Designing a minibinder against biotin carboxyl carrier protein

How do you grip a surface where exposed backbone, hydrophobic side chains and charges lie side by side? The backbone needs hydrogen bonds, the hydrophobic groups need cover, and the charges need water or a partner. That is the problem posed by our target, the bacterial biotin carboxyl carrier protein of acetyl-CoA carboxylase.

Here is the target: MVGTFYRAPSPNVEPYVQEGDVVKEGQILCIIEAMKLMNEIESKAAGRIVKILVENGHGVEYGQPLFLIEPGR

And here is our 76-residue starting binder: GDVGENDDNGTLEEVLEIAADVIVDILLAQGIDDDDDIARFIERIDFVFADDDDEDEEEFRKKLLEKVIEKVRERQ

Computed backbone of the complex, before any changes:
Amino acid sequence: MVGTFYRAPSPNVEPYVQEGDVVKEGQILCIIEAMKLMNEIESKAAGRIVKILVENGHGVEYGQPLFLIEPGR
Amino acid sequence: GDVGENDDNGTLEEVLEIAADVIVDILLAQGIDDDDDIARFIERIDFVFADDDDEDEEEFRKKLLEKVIEKVRERQ
Repeated sequence: MVGTFYRAPSPNVEPYVQEGDVVKEGQILCIIEAMKLMNEIESKAAGRIVKILVENGHGVEYGQPLFLIEPGR
Repeated sequence: GDVGENDDNGTLEEVLEIAADVIVDILLAQGIDDDDDIARFIERIDFVFADDDDEDEEEFRKKLLEKVIEKVRERQ
């Protein structure tokens, strides 16, 4: 486990993104919390979020994909 | 490969299965079942990973392609 996946910066805040959302390069998609440090994960490309592959509050590992994004064409 | 894969799988194998099922549903909805077209579709897909290692992404994509092709053929 490399950290914990969160869809929002806190429990009372709306998620950064939802399935079906169009995102831009550099857009923050989620937080990975490790050892009380919050790492913002950015999209590398513009596109539409097809699937969020991890549930909020669940652990993630090295090499684990978090989002499936179809480029916006 | 059999039932043990699903029960013994860690997070990565579970995610691979989920991603493959999603892609297969999209491909079948579009009528795509040719191996070259499937590969091109998967290459267009961007995955966001928990780490910055491009080698992990490449390995995942290779496993994903193989699994998607297999699933598409099984559903024909």

The binder lays a strand along target residues 64 to 69, with its first and third helices adding contacts nearby. All structures and changes in binding here are computed, and none has been checked by measurement. Each step mutates the best binder so far, which we call the parent sequence.

1. We begin with L12M+F47N+F49I+D56E. Binder L12 meets target Q64, and binder D56 meets target G63. On the strand, F47 covers target P65 and L68, while F49 spans target G63 to P65. Evaluated for binding, the set gets an unfavorable prediction. M12 shifts to target P65, I49 loses target G63, and N47 and E56 make only glancing contact. A polar asparagine probably covers the hydrophobic patch poorly, though we cannot separate the mutations. A new salt bridge from binder E57 to target K44 does not rescue them.

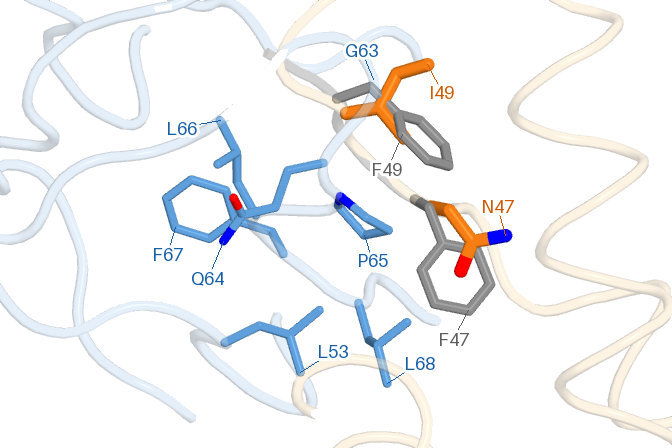
F49I and F47N near target Q64, P65 and L68, with old side chains gray, new ones orange and target residues blue. These views use one predicted model apiece and draw its polar contacts as dashes; the text follows the consensus of the predictions, so the two can differ.

2. Next is T11R+D46E+A50V. T11, in the first helix, touches target Q64. D46 pairs its backbone with target I69, and A50, just past the strand, pairs with target Q64 and touches target L66. In silico, affinity improves over the parent sequence, so we carry these forward. The backbone bonds remain, while R11 adds target E61, E46 adds target A45 and P71, and binder V50 adds target V60 and E61. The larger side chains plausibly help by covering more surface.

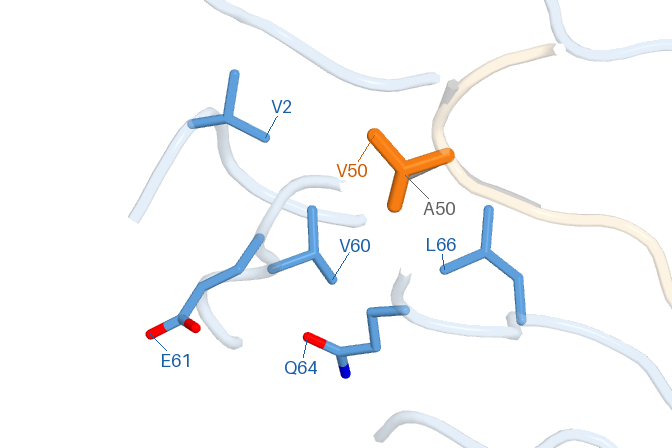
A50V among target V60, E61, Q64 and L66.

3. Now take Q30N+E46A+D52E+D56T. Binder Q30 has no lasting contact, E46 lies against target A45, I69 and P71, loop residue D52 forms a salt bridge with target K44, and D56 meets target G63. Compared with the parent sequence, this set is predicted to preserve affinity, and it is not adopted. E52 and T56 keep their partners. A46 retains only target I69, backbone bond included, which suggests that the glutamate side chain is dispensable.

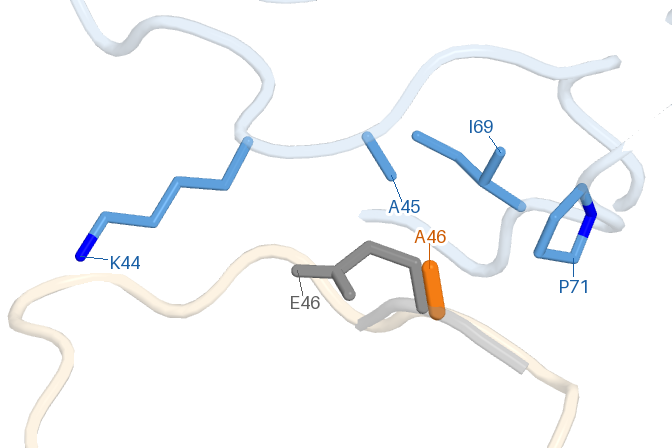
E46A beside target A45, I69 and P71.

4. L12F+I18F changes the first helix, where L12 grazes target G63 and I18 rests against target K51. The prediction is that this probably leaves the binder holding less tightly. F18 adds target L53, while F12 only brushes target E61 and G63. The rings may be too bulky for the helix to settle well, but the contacts do not establish that.

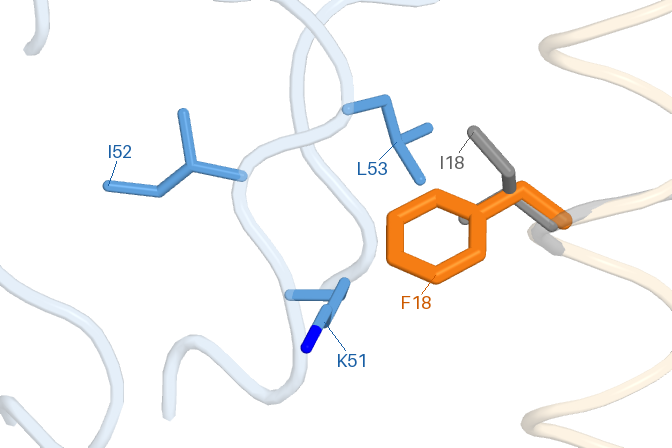
I18F beside target K51, I52 and L53.

5. In the same helix comes L12I+V15A. L12 still grazes target G63, and V15 touches target L53, Q64 and P65. If the binder takes on this pair, its engagement is expected to be enhanced, and we have a new parent sequence. I12 sits against target G63 and Q64. A15 keeps only target P65, but binder I18 and F47 now reach target L53, and R11 reaches target V60. Perhaps a smaller side chain lets its neighbors come closer, although either mutation could be responsible.

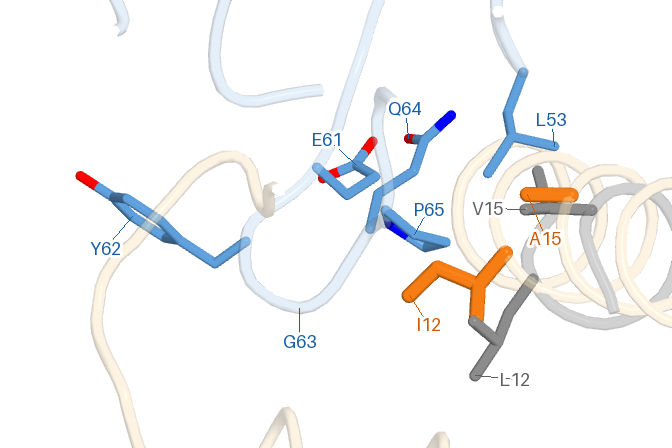
V15A and L12I near target L53, G63, Q64 and P65.

6. Let's look at Q30D+R44Y+F47L. Binder Q30 is off the interface, R44 in the second helix skims target P71, and F47 covers target L53 and L68. The predicted call: little change in binding, so the parent sequence stays. Y44 meets target E70 and P71, hydrogen bonding to the proline's backbone, while L47 keeps only target L68. Gains and losses may cancel, or leucine may simply be hydrophobic enough for this position.

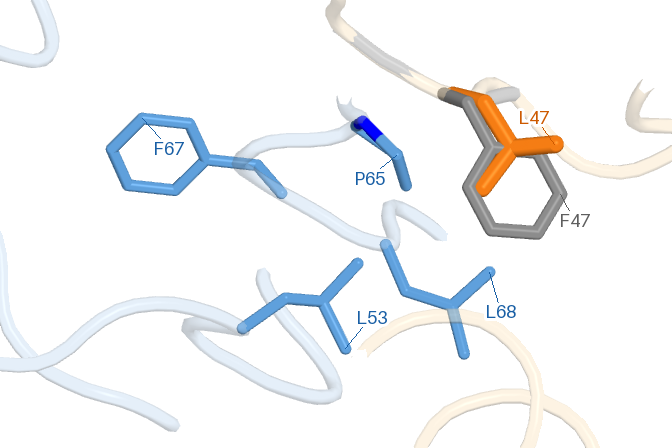
F47L near target L53, P65 and L68.

7. Consider I23L+I26R+I45F+D51G. In the first helix, I23 touches target L68 and I26 just reaches target V50. In the loops, I45 meets target L68 and E70, while D51 touches target Y62 and hydrogen bonds to the backbone of target G63. On evaluation the computed call is favorable, and the set is carried forward. R26 lies against target V50 and forms a salt bridge with target E70. L23 and F45 keep their partners. G51 gives up its hydrogen bond, but binder V50 gains a backbone bond to target G63. Charge pairing, aromatic cover and longer backbone pairing could all contribute.

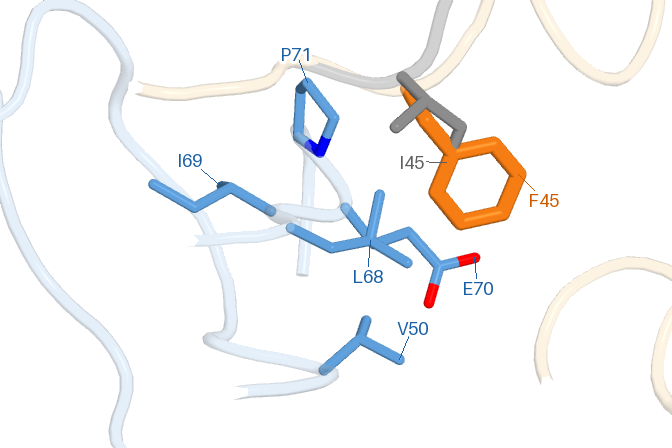
I45F beside target V50, L68 and E70.

8. We turn to E5I+D8Y+F45Y+V50Q, all in loops. Binder E5 has no stable partner, D8 sits near the like charge of target E61, and F45 covers target L68 and E70. Binder V50 nestles among target V60, E61, Y62 and L66. In silico, affinity is on par with the parent sequence, which we keep. Y8 hydrogen bonds to the backbone of target Y62, and Y45 keeps the same partners. Q50 touches target I32 and L66 with its backbone bonds intact, so those bonds may matter more than the side chain.

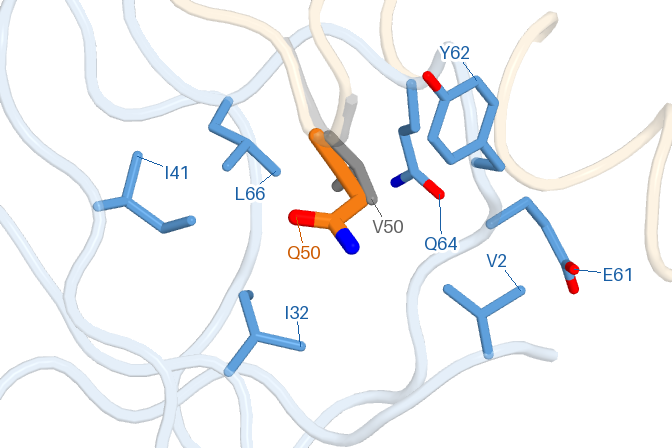
V50Q among target I32, E61, Y62 and L66.

9. This step is D7N+I12L+F45W+E46R. Binder D7 is free of the target, I12 touches target E61 and Q64, F45 covers target L68 and E70, and E46 meets target A45 and P71. Compared with the parent sequence, the set is predicted to reduce affinity. L12 makes only faint contacts and R46 loses target P71, although W45 adds target V50 and I69. A looser fit at binder position 12 is one candidate cause, consistent with step 5.

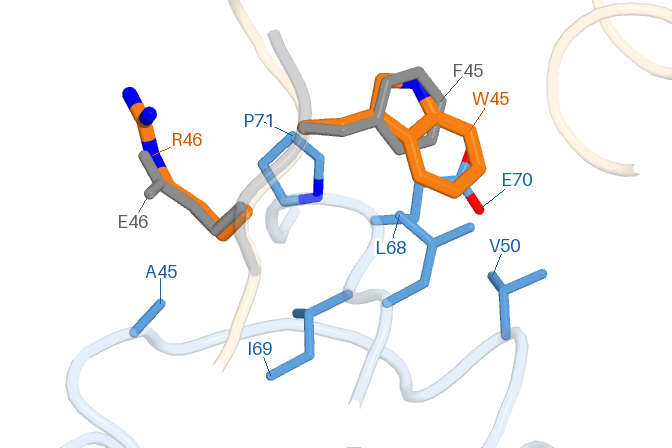
F45W and E46R near target A45, L68, E70 and P71.

10. Now E5I+V48P. Binder E5 has no regular contact, whereas V48, in mid-strand, touches target L29 and F67 and pairs its backbone with target L66 and F67. As modelled, the pair probably leaves the binder holding far less tightly. I5 still makes no lasting contact, and P48 loses the backbone bond to target F67. Proline has no amide hydrogen to donate, and E5I was tolerated in step 8, so broken strand pairing is the likely cause.

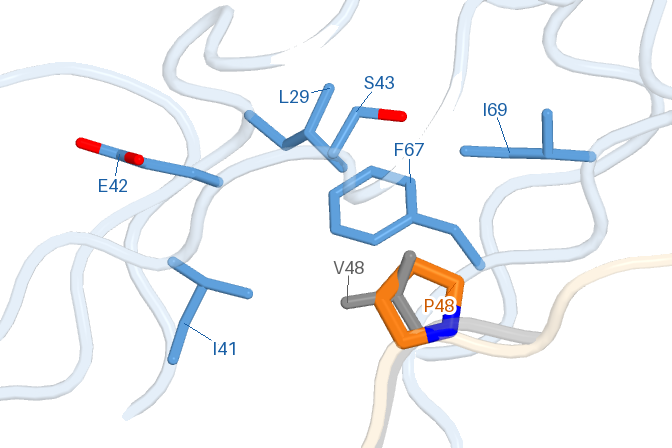
V48P beside target L29, F67 and I69.

11. Take E5R+D8S+I12V+F60L. Binder E5 is unengaged, D8 lies near target E61, I12 touches target E61 and Q64, and F60, in the third helix, rests on target P65. If the binder takes these on, its engagement is expected to be impaired. S8 only brushes target E61, V12 keeps just target Q64, and L60 still meets the proline. Smaller hydrophobic side chains at 12 and 60 may fill the interface less well, outweighing any relief of charge repulsion.

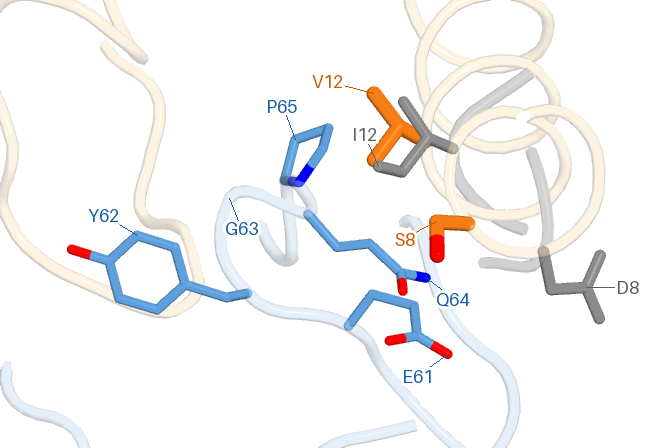
I12V and D8S near target E61 and Q64.

12. We look next at V3H+D52S+K67R. Of these binder residues only D52 engages the target, through its salt bridge to K44. Predicted call: essentially no effect on binding, and the parent sequence stands. None of the new side chains holds a contact. The lost bridge seems to be worth little, as is common for charge pairs that compete with water.

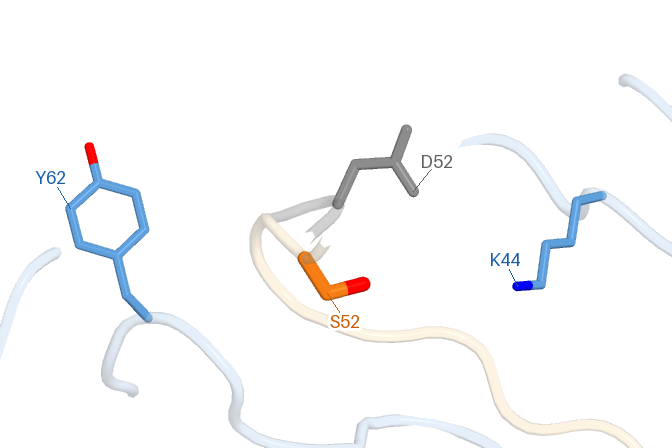
D52S with target K44 and Y62.

13. Here is L23E+R26L+F45V+E46Q. Binder L23 and F45 cover target L68, R26 touches target V50 and pairs with target E70, and E46 meets target A45 and P71. Evaluated for binding, this set draws an unfavorable prediction. Q46 keeps its backbone bond, but E23, L26 and V45 scarcely reach the target, and the salt bridge is gone. Thinning the cover over target L68 while placing an acid beside it is plausibly costly, as is losing the charge pair.

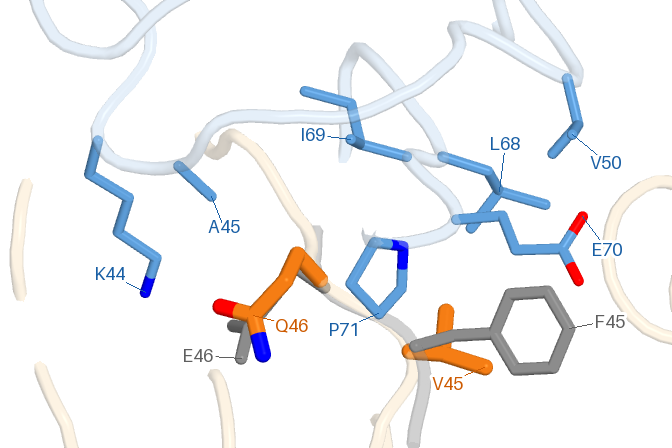
E46Q and F45V near target A45, L68, I69 and E70.

14. In D8F+F49Y, the binder's aspartate starts near target E61, and its phenylalanine against target Q64 and P65. In silico, affinity is about level with the parent sequence, which stays. Y49 keeps those partners, F8 finds none, and binder D52 loses its salt bridge. Tyrosine appears to do the same job as phenylalanine, and removing the like charge brings no evident net benefit.

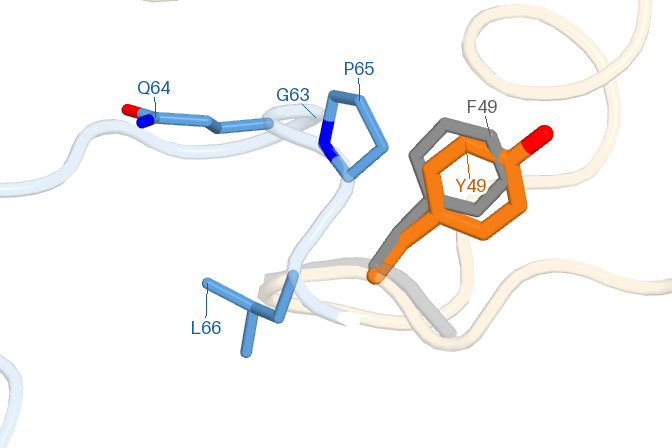
F49Y beside target Q64 and P65.

15. F49Y+D52S combines mutations we have already met. Binder F49 lies on target Q64 and P65, and D52 pairs with target K44. Compared with the parent sequence, the pair is predicted to preserve affinity, and it is not adopted. Y49 adds target G63, while S52 merely skims target Y62 and G63. Again, we can infer that either ring serves and that this salt bridge is optional.

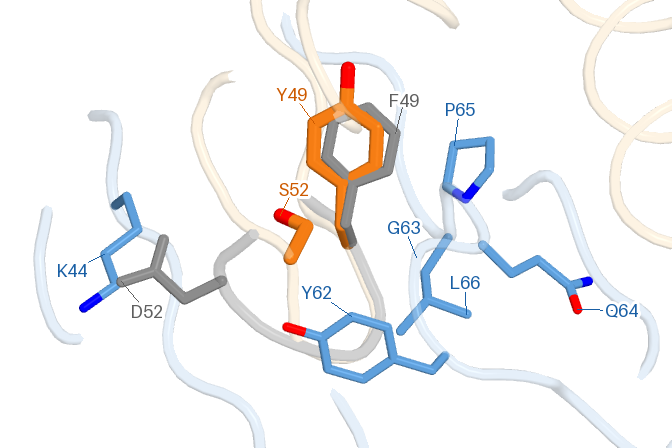
F49Y and D52S near target K44, Y62, Q64 and P65.

16. Now consider D8E+E46I+D56N+F60L. Binder D8 neighbors target E61, E46 meets target A45 and P71, D56 touches target G63, and F60 rests on target P65. By prediction, these probably leave the binder holding less tightly. E8 presses against the like-charged target E61, I46 touches target K44 and P71, and N56 hydrogen bonds to the backbone of target G63. L60 keeps the proline, but binder V22 loses target L68, as it also does in step 11. F60L is common to both steps, making it a suspect, though it is never tested alone.

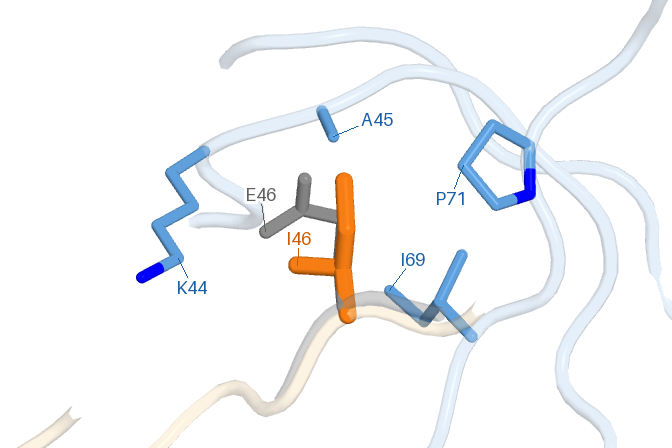
E46I beside target K44, A45, I69 and P71.

The best design overall comes from step 7 and is predicted to bind far better than the start, with a confidently modelled interface. It carries T11R+L12I+V15A+I23L+I26R+I45F+D46E+A50V+D51G.

Here is its sequence: GDVGENDDNGRIEEALEIAADVLVDRLLAQGIDDDDDIARFIERFEFVFVGDDDEDEEEFRKKLLEKVIEKVRERQ

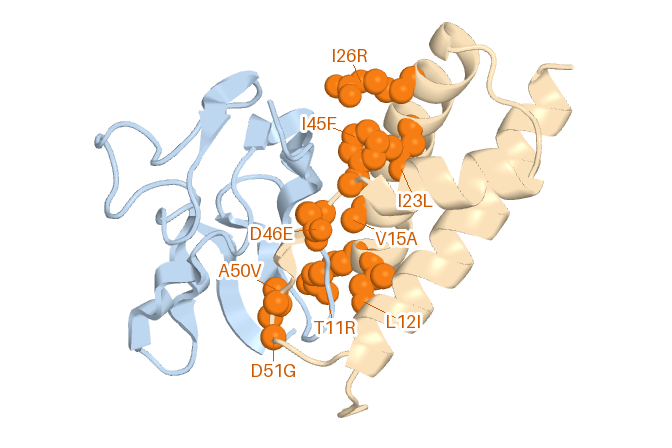
The whole final complex, with the target pale blue, the binder pale orange and side chains that differ from the start as orange spheres.

So what does this target want? The predictions favor an unbroken backbone pairing, from binder positions 46, 48 and 50 to target I69, F67, L66, Q64 and G63. Side-chain preferences are less certain, because the mutations come in groups. Over target L53, P65 and L68, the predictions favor hydrophobic cover from the binder: leucine or isoleucine at 23, phenylalanine or tyrosine at 45 and 49, phenylalanine or leucine at 47, and phenylalanine at 60. In the first helix they favor isoleucine at 12 with a small residue at 15, and arginine at 26 facing target E70. The binder's charge at 52 seems to matter little.

The predictions argue against polar residues at binder positions 23 and 47, rings at 12 and 18 together, and smaller side chains at 45 and 60. Above all, they argue against a proline at 48, where the target's backbone needs a hydrogen bond donor.